Edits to a minibinder against a bacterial DUF192 domain-containing protein

The target is a bacterial DUF192 domain-containing protein.

Target sequence: MRRIVTGLLCVAACHSDAAEKPAPALAQGAVRFETARGPWVVRVEIAGDEASRARGLMYRRSLEPDRGMIFVFPASEEHTFWMHNTLIALDMIFLDEGRAVIGVVANAAPQTDTPRTVGRPSRYVVEVAAGDAAVHAVGPGTRAVFIGVPE

Starting binder sequence: EELERLYEEALRQVDEKLAEVRRLIEENPDFPRYSRIEEALVAFKRFIERARRMRLRGPPYHAAAVGDLAIIYMRREGDKIYVYVEVEEEQ

Predicted structure:
Amino acid sequence: MRRIVTGLLCVAACHSDAAEKPAPALAQGAVRFETARGPWVVRVEIAGDEASRARGLMYRRSLEPDRGMIFVFPASEEHTFWMHNTLIALDMIFLDEGRAVIGVVANAAPQTDTPRTVGRPSRYVVEVAAGDAAVHAVGPGTRAVFIGVPE
Amino acid sequence: EELERLYEEALRQVDEKLAEVRRLIEENPDFPRYSRIEEALVAFKRFIERARRMRLRGPPYHAAAVGDLAIIYMRREGDKIYVYVEVEEEQ
Repeated sequence: MRRIVTGLLCVAACHSDAAEKPAPALAQGAVRFETARGPWVVRVEIAGDEASRARGLMYRRSLEPDRGMIFVFPASEEHTFWMHNTLIALDMIFLDEGRAVIGVVANAAPQTDTPRTVGRPSRYVVEVAAGDAAVHAVGPGTRAVFIGVPE
Repeated sequence: EELERLYEEALRQVDEKLAEVRRLIEENPDFPRYSRIEEALVAFKRFIERARRMRLRGPPYHAAAVGDLAIIYMRREGDKIYVYVEVEEEQ
């Protein structure tokens, strides 16, 4: 159970009756990128709230091809990502509110805290295994269709 | 100017959270979880400092999980940036 305290650190110490339980599964959907090499469907976990976006793909030891995570933000803003506690290399695909790719940060190295951005406002970011964006010719201008993902 | 002010406020809030966590470490020396949160806040501060040096123009969205212990994130609300630390309840 999490508590949010605006502007203050909130530390709740209480007895928990829960053993080590798995994190709740995230909702899932798909993103179909309309690429020059044809459609590419990525099955995604949906990070739609502060907690799921903060965790991202941290601590994951592998990510299968054609799998990823979509970060859904409440507003289009210039988002900056890092690879803190992220054990696998990733491509970060930034999309605008119209679901067009505006840039890709390719091959982000594991466990690196360098700020990563494409310098333009995004509403969504899709993270996939490093190299997948290039293999499928995903780049600026690529359009995407969301399947079961909030818009 | 305005961008510089946003970075200064973000860094000030991270320093406030660091001070709070450091007090918790002193008060609870047997609880290594607070040290993990401190380490994450130090990394978060360095991330903000790097973004400032790079003169990134948007509000820095940045979020980190500290294992199953806590989540650290930044949110812009109007002209202000707030840093939040949400701590999971102890088991």

All structures and binding effects described here are computed, not measured.

The mutant A40E+Y84V outperforms the starting design in silico. On the binder's second helix, Ala40 has no steady contact, whereas Glu40 lies against target His84 and hydrogen-bonds to it. In the third strand, Val84 gives up the tyrosine's contact with target Thr6 and only grazes Val5. The new hydrogen bond may outweigh this and the losses around target Trp82 and His79. Both edits are kept.

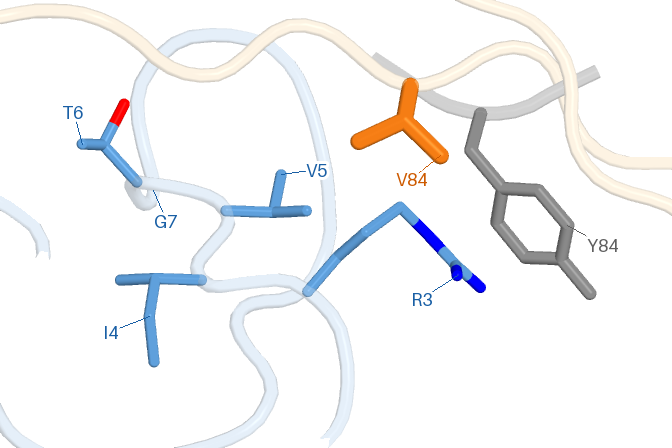
Y84V near target Val5 and Thr6, with the old side chain gray, the new one orange and target residues blue. Dashes in these pictures mark polar contacts in a single prediction; the description keeps to bonds found in a majority of the models.

With Y61F+A63V, predicted affinity falls relative to the best design so far. Removing the hydroxyl at binder loop position 61 ends a faint contact with target Glu77. In the first strand, Val63 meets target Phe81 and Trp82 more fully than alanine does, so the contacts do not readily explain the decline.

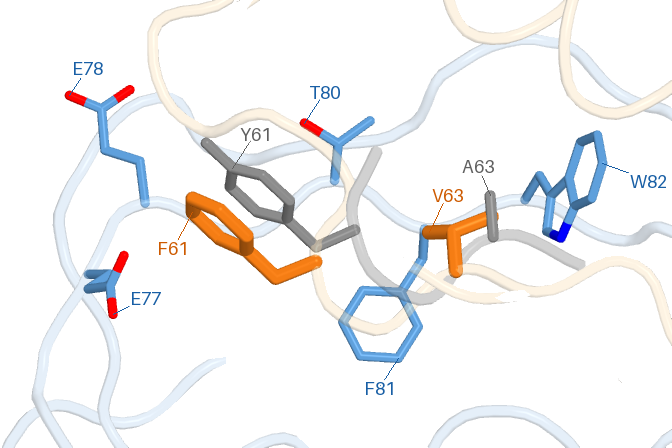
Y61F and A63V with target Glu77, Phe81 and Trp82.

H62G+A63V also underperforms in silico. Val63 again rests against target Trp82, but neighboring Gly62 retains little of the histidine's contact with target Phe73. That loss may offset the added packing in this pose.

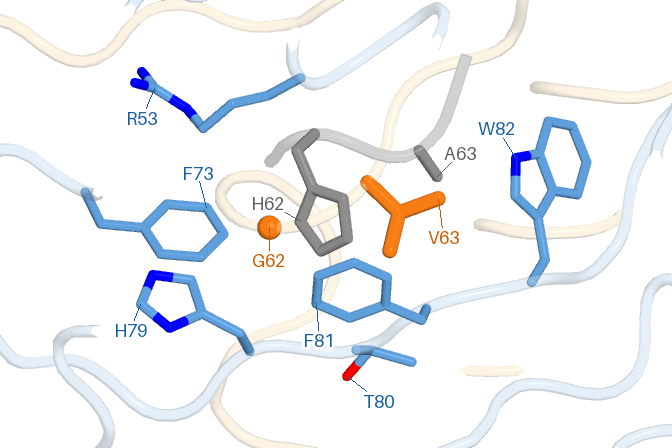
H62G and A63V with target Phe73 and Trp82.

Predicted affinity rises with V66P+V87I, and both edits are carried forward. In the third strand, the larger Ile87 turns a marginal contact with target Leu9 into hydrophobic packing. Loop residue Pro66 only brushes target Tyr59, losing the valine's contacts with Arg55 and Met58 and its backbone hydrogen bonds to Tyr59 and Asn85. Better packing or a stiffer loop could account for the gain.

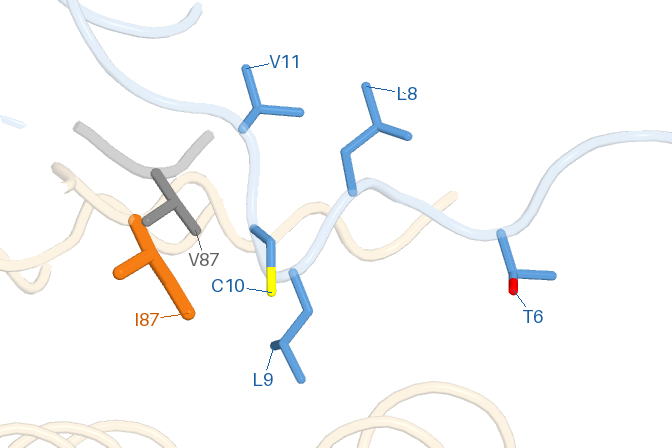
V87I with target Leu9, Cys10 and Val11.

E40L+A65N underperforms the best design so far by a wide margin in silico. Leu40 reaches target Trp82 but cannot make the glutamate's hydrogen bonds to His84 and Asn85. In the loop, Asn65 loses the alanine's backbone hydrogen bond to target Tyr59, and the binder shifts. Hydrophobic contact seems a poor substitute for these polar links.

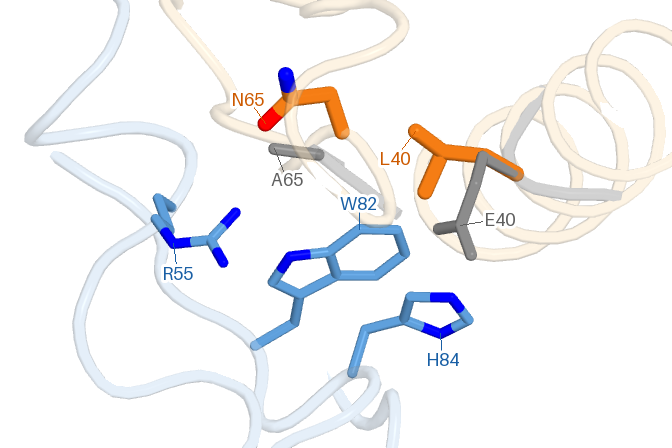
E40L and A65N with target Arg55, Trp82 and His84, the old binder laid onto the new pose.

For G58S+V84A, predicted affinity falls. Loop residue Gly58 only skims target Glu78 and Thr80, while Ser58 hydrogen-bonds to the Glu78 backbone, and binder Arg57 gains a salt bridge to that residue. Position 84 has no steady contact before or after. Binder Tyr73 leaves target Ala54, but the contacts offer no clear explanation.

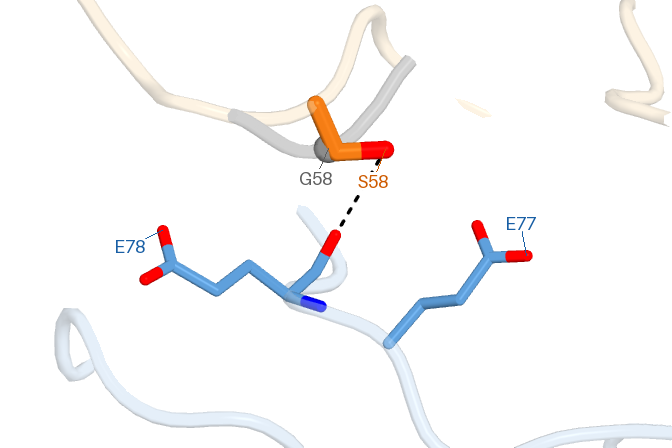
G58S with target Glu77 and Glu78.

L56Q+E88Q brings a large fall in predicted affinity. In the loop after the second helix, Leu56 lies against target Pro115 and Thr117, but Gln56 keeps only Thr117. Gln88 grazes target Arg55, where the glutamate has no steady partner. Removing a hydrophobic side chain from the proline ring is a plausible cost, though it is not tested alone.

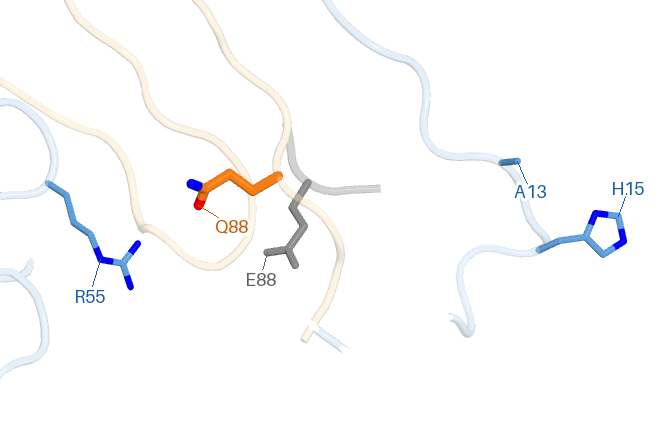
E88Q with target Ala13, His15 and Arg55.

The mutant G67F+E89Y underperforms in silico. Both loop positions find aromatic-sized contacts: Phe67 presses against target Tyr59, which glycine hardly reaches, and position 89 moves from target Ala12 to Arg3. However, the pose shifts and binder Ala65 loses its backbone hydrogen bond to Tyr59, suggesting that the added bulk displaces the loop.

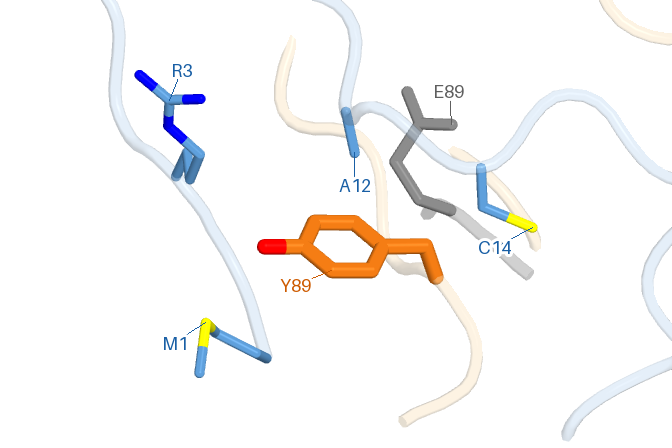
E89Y with target Arg3 and Ala12, the old binder laid onto the new pose.

H62G+A63V+Y82R+E90K outperforms the best design so far in silico, and all four edits are kept. In a shifted pose, Gly62 trades the histidine's contact with target Ala54 for a backbone hydrogen bond to Trp82. Val63 settles against target Met58, Trp82 and His84, which alanine only brushes. Binder positions 82 and 90 have no steady contact before or after. Since H62G+A63V fares worse in the earlier mutant, its value appears to depend on the other two edits or on the inherited Pro66 and Ile87.

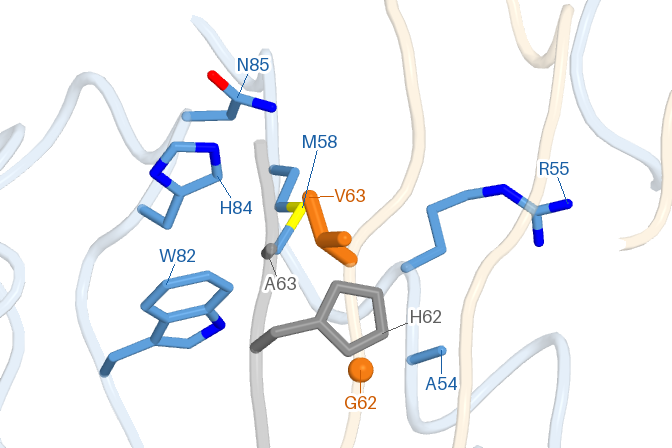
H62G and A63V with target Ala54, Met58, Trp82 and His84.

Predicted affinity falls sharply with E40D+R50L+P60Q+A64L. The shorter Asp40 keeps the hydrogen bond to target His84 but loses the one to Asn85. In the first strand, Leu64 contacts target Ala54 instead of Arg55 and lacks the alanine's backbone hydrogen bonds to Tyr59 and Asn85. Helix residue Leu50 adds target Thr114 to its Pro115 contact, and loop position 60 stays marginal at Thr80. The pose shifts, perhaps because leucine is too large at position 64.

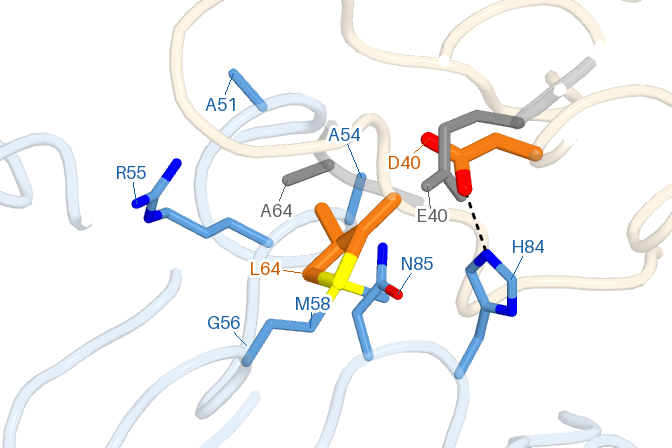
E40D and A64L with target Ala54, Arg55, His84 and Asn85.

G58L+A65Q+P66V+K90E likewise underperforms heavily in silico. Leu58 loses the glycine's backbone hydrogen bond to target Thr80, Val66 loosens the proline's contact with Tyr59, and Gln65 makes only glancing contacts. Position 90 remains unengaged. As the binder moves, its Gly62 and Val63 both leave target Trp82, which may explain much of the drop.

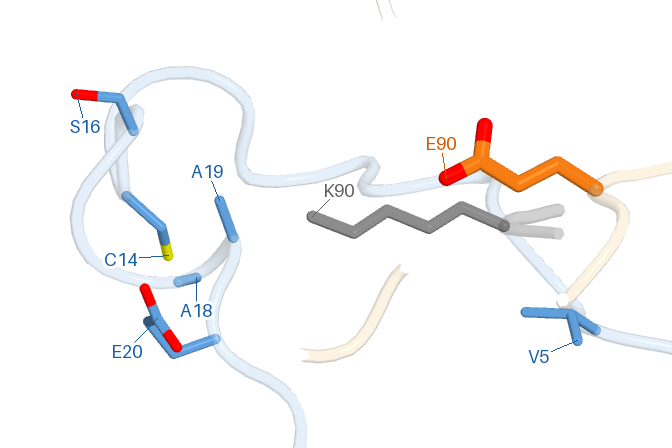
K90E with target Ser16, Ala18 and Glu20.

With V63A+P66V+I87V+K90E, which restores four starting residues, predicted affinity falls steeply. Ala63 lacks the valine's packing against target Met58, Trp82 and His84, while Val66 leaves Tyr59 and only skims that patch. Val87 gains contact with target Leu9, and Glu90 grazes Ser16 and Lys21. The shifted pose also loses the binder's Gly62 hydrogen bond to Trp82, again suggesting that the first strand's fit matters.

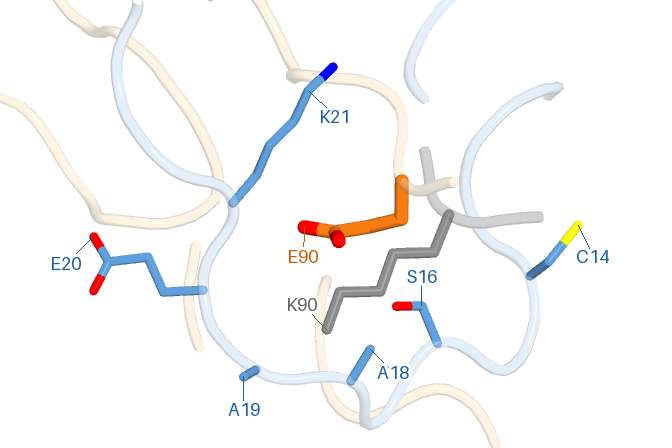
K90E with target Ser16, Glu20 and Lys21.

A51L+A64S+A65T+G67E raises predicted affinity and becomes the best design so far. On the second helix, Leu51 reaches target Thr80 and Pro115, where alanine has no steady contact. The small Ser64 preserves the contact with target Arg55 and the backbone hydrogen bonds to Tyr59 and Asn85, while Thr65, like alanine, only brushes Tyr59. Glu67 lies against target Glu20 despite their like charges. The leucine's packing is a likely contributor, although the pose shifts and binder Arg57, Val84 and Glu86 also gain contacts.

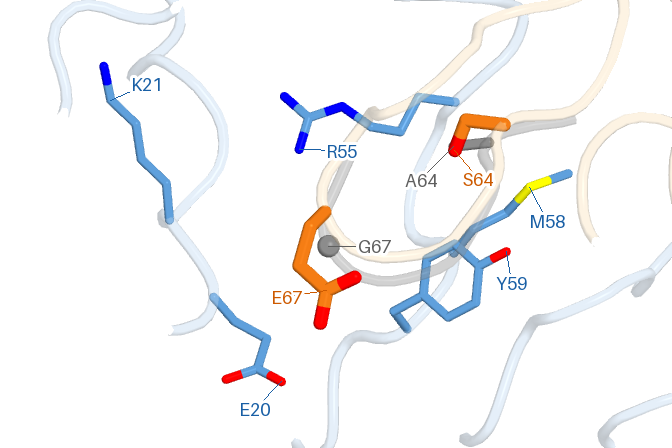
A64S and G67E with target Glu20, Arg55 and Tyr59.

F44S+K90R underperforms markedly in silico. Phe44, on the second helix, lies against target Trp82, which the small, polar Ser44 scarcely reaches. Hydrogen bonds from binder Gly58 to target Thr80 and binder Tyr61 to target His79 also disappear. Position 90 makes no steady contact with either side chain, so the lost aromatic packing is the likelier cause.

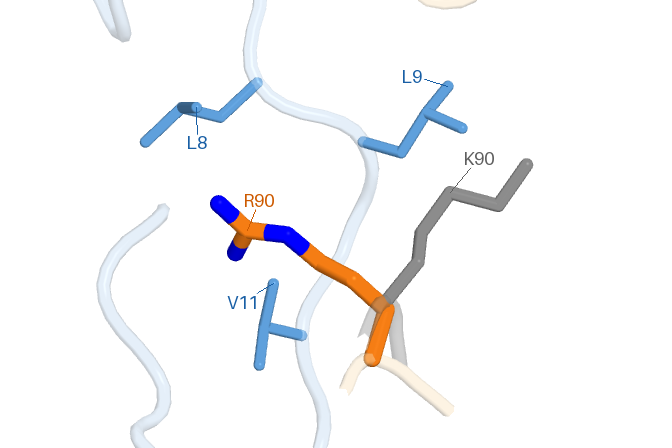
K90R with target Leu8, Leu9 and Val11.

Predicted affinity falls with E86I+E89N. In the third strand, Ile86 loses the glutamate's contact with target Arg2, and in the following loop Asn89 only grazes Met1 and Arg3, where Glu89 rests against Arg3. The pose shifts, and binder Arg75 leaves target Glu50. Acidic side chains may suit the target's basic N-terminus better.

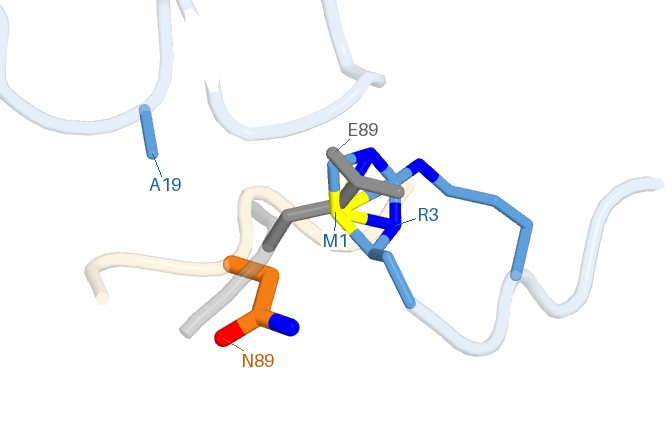
E86I+E89N, showing position 89 with target Met1 and Arg3, the old binder laid onto the new pose.

The best design overall carries A40E+A51L+H62G+A63V+A64S+A65T+V66P+G67E+Y82R+Y84V+V87I+E90K. It far outperforms the starting design in silico, and its interface is predicted with confidence.

Final binder sequence: EELERLYEEALRQVDEKLAEVRRLIEENPDFPRYSRIEEELVAFKRFIERLRRMRLRGPPYGVSTPEDLAIIYMRREGDKIRVVVEIEEKQ

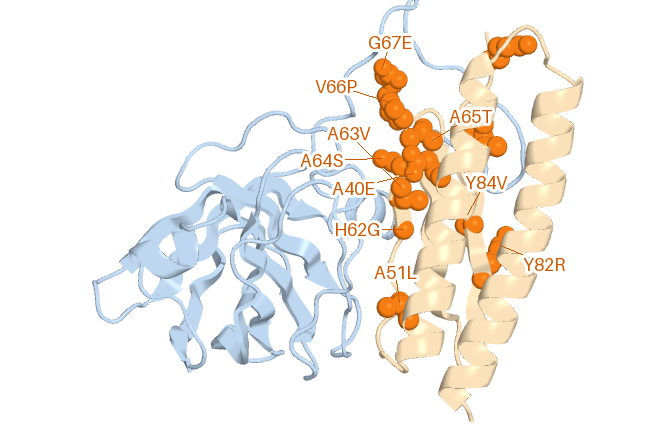
The final complex, with the target pale blue, the binder pale orange and side chains that differ from the start as orange spheres.

The predictions favor a binder that covers target Trp82 and Pro115 with hydrophobic side chains. Binder Phe44, Phe47 and Val63 surround the tryptophan, while Phe47, Leu51, Met54 and Leu56 meet the proline. Polar links flank this core: binder Glu40 bonds to target His84 and Asn85, and binder Tyr61 to target His79. Small residues at binder positions 58, 62 and 64 make backbone hydrogen bonds to target Thr80, Trp82, Tyr59 and Asn85, with binder Pro66 resting against Tyr59. Acidic side chains face the target's arginines, with binder Asp68 forming salt bridges to Arg2 and Arg55, and Glu86 and Glu89 lying against Arg2 and Arg3.

The predictions disfavor polar replacements at binder positions 44 and 56, a shorter or nonpolar side chain at 40, bulky residues at 58 and 64, and removal of the charges at 86 and 89. Because every mutant combines edits, these preferences are inferences, and an added contact seems to help most when the existing hydrogen bonds survive.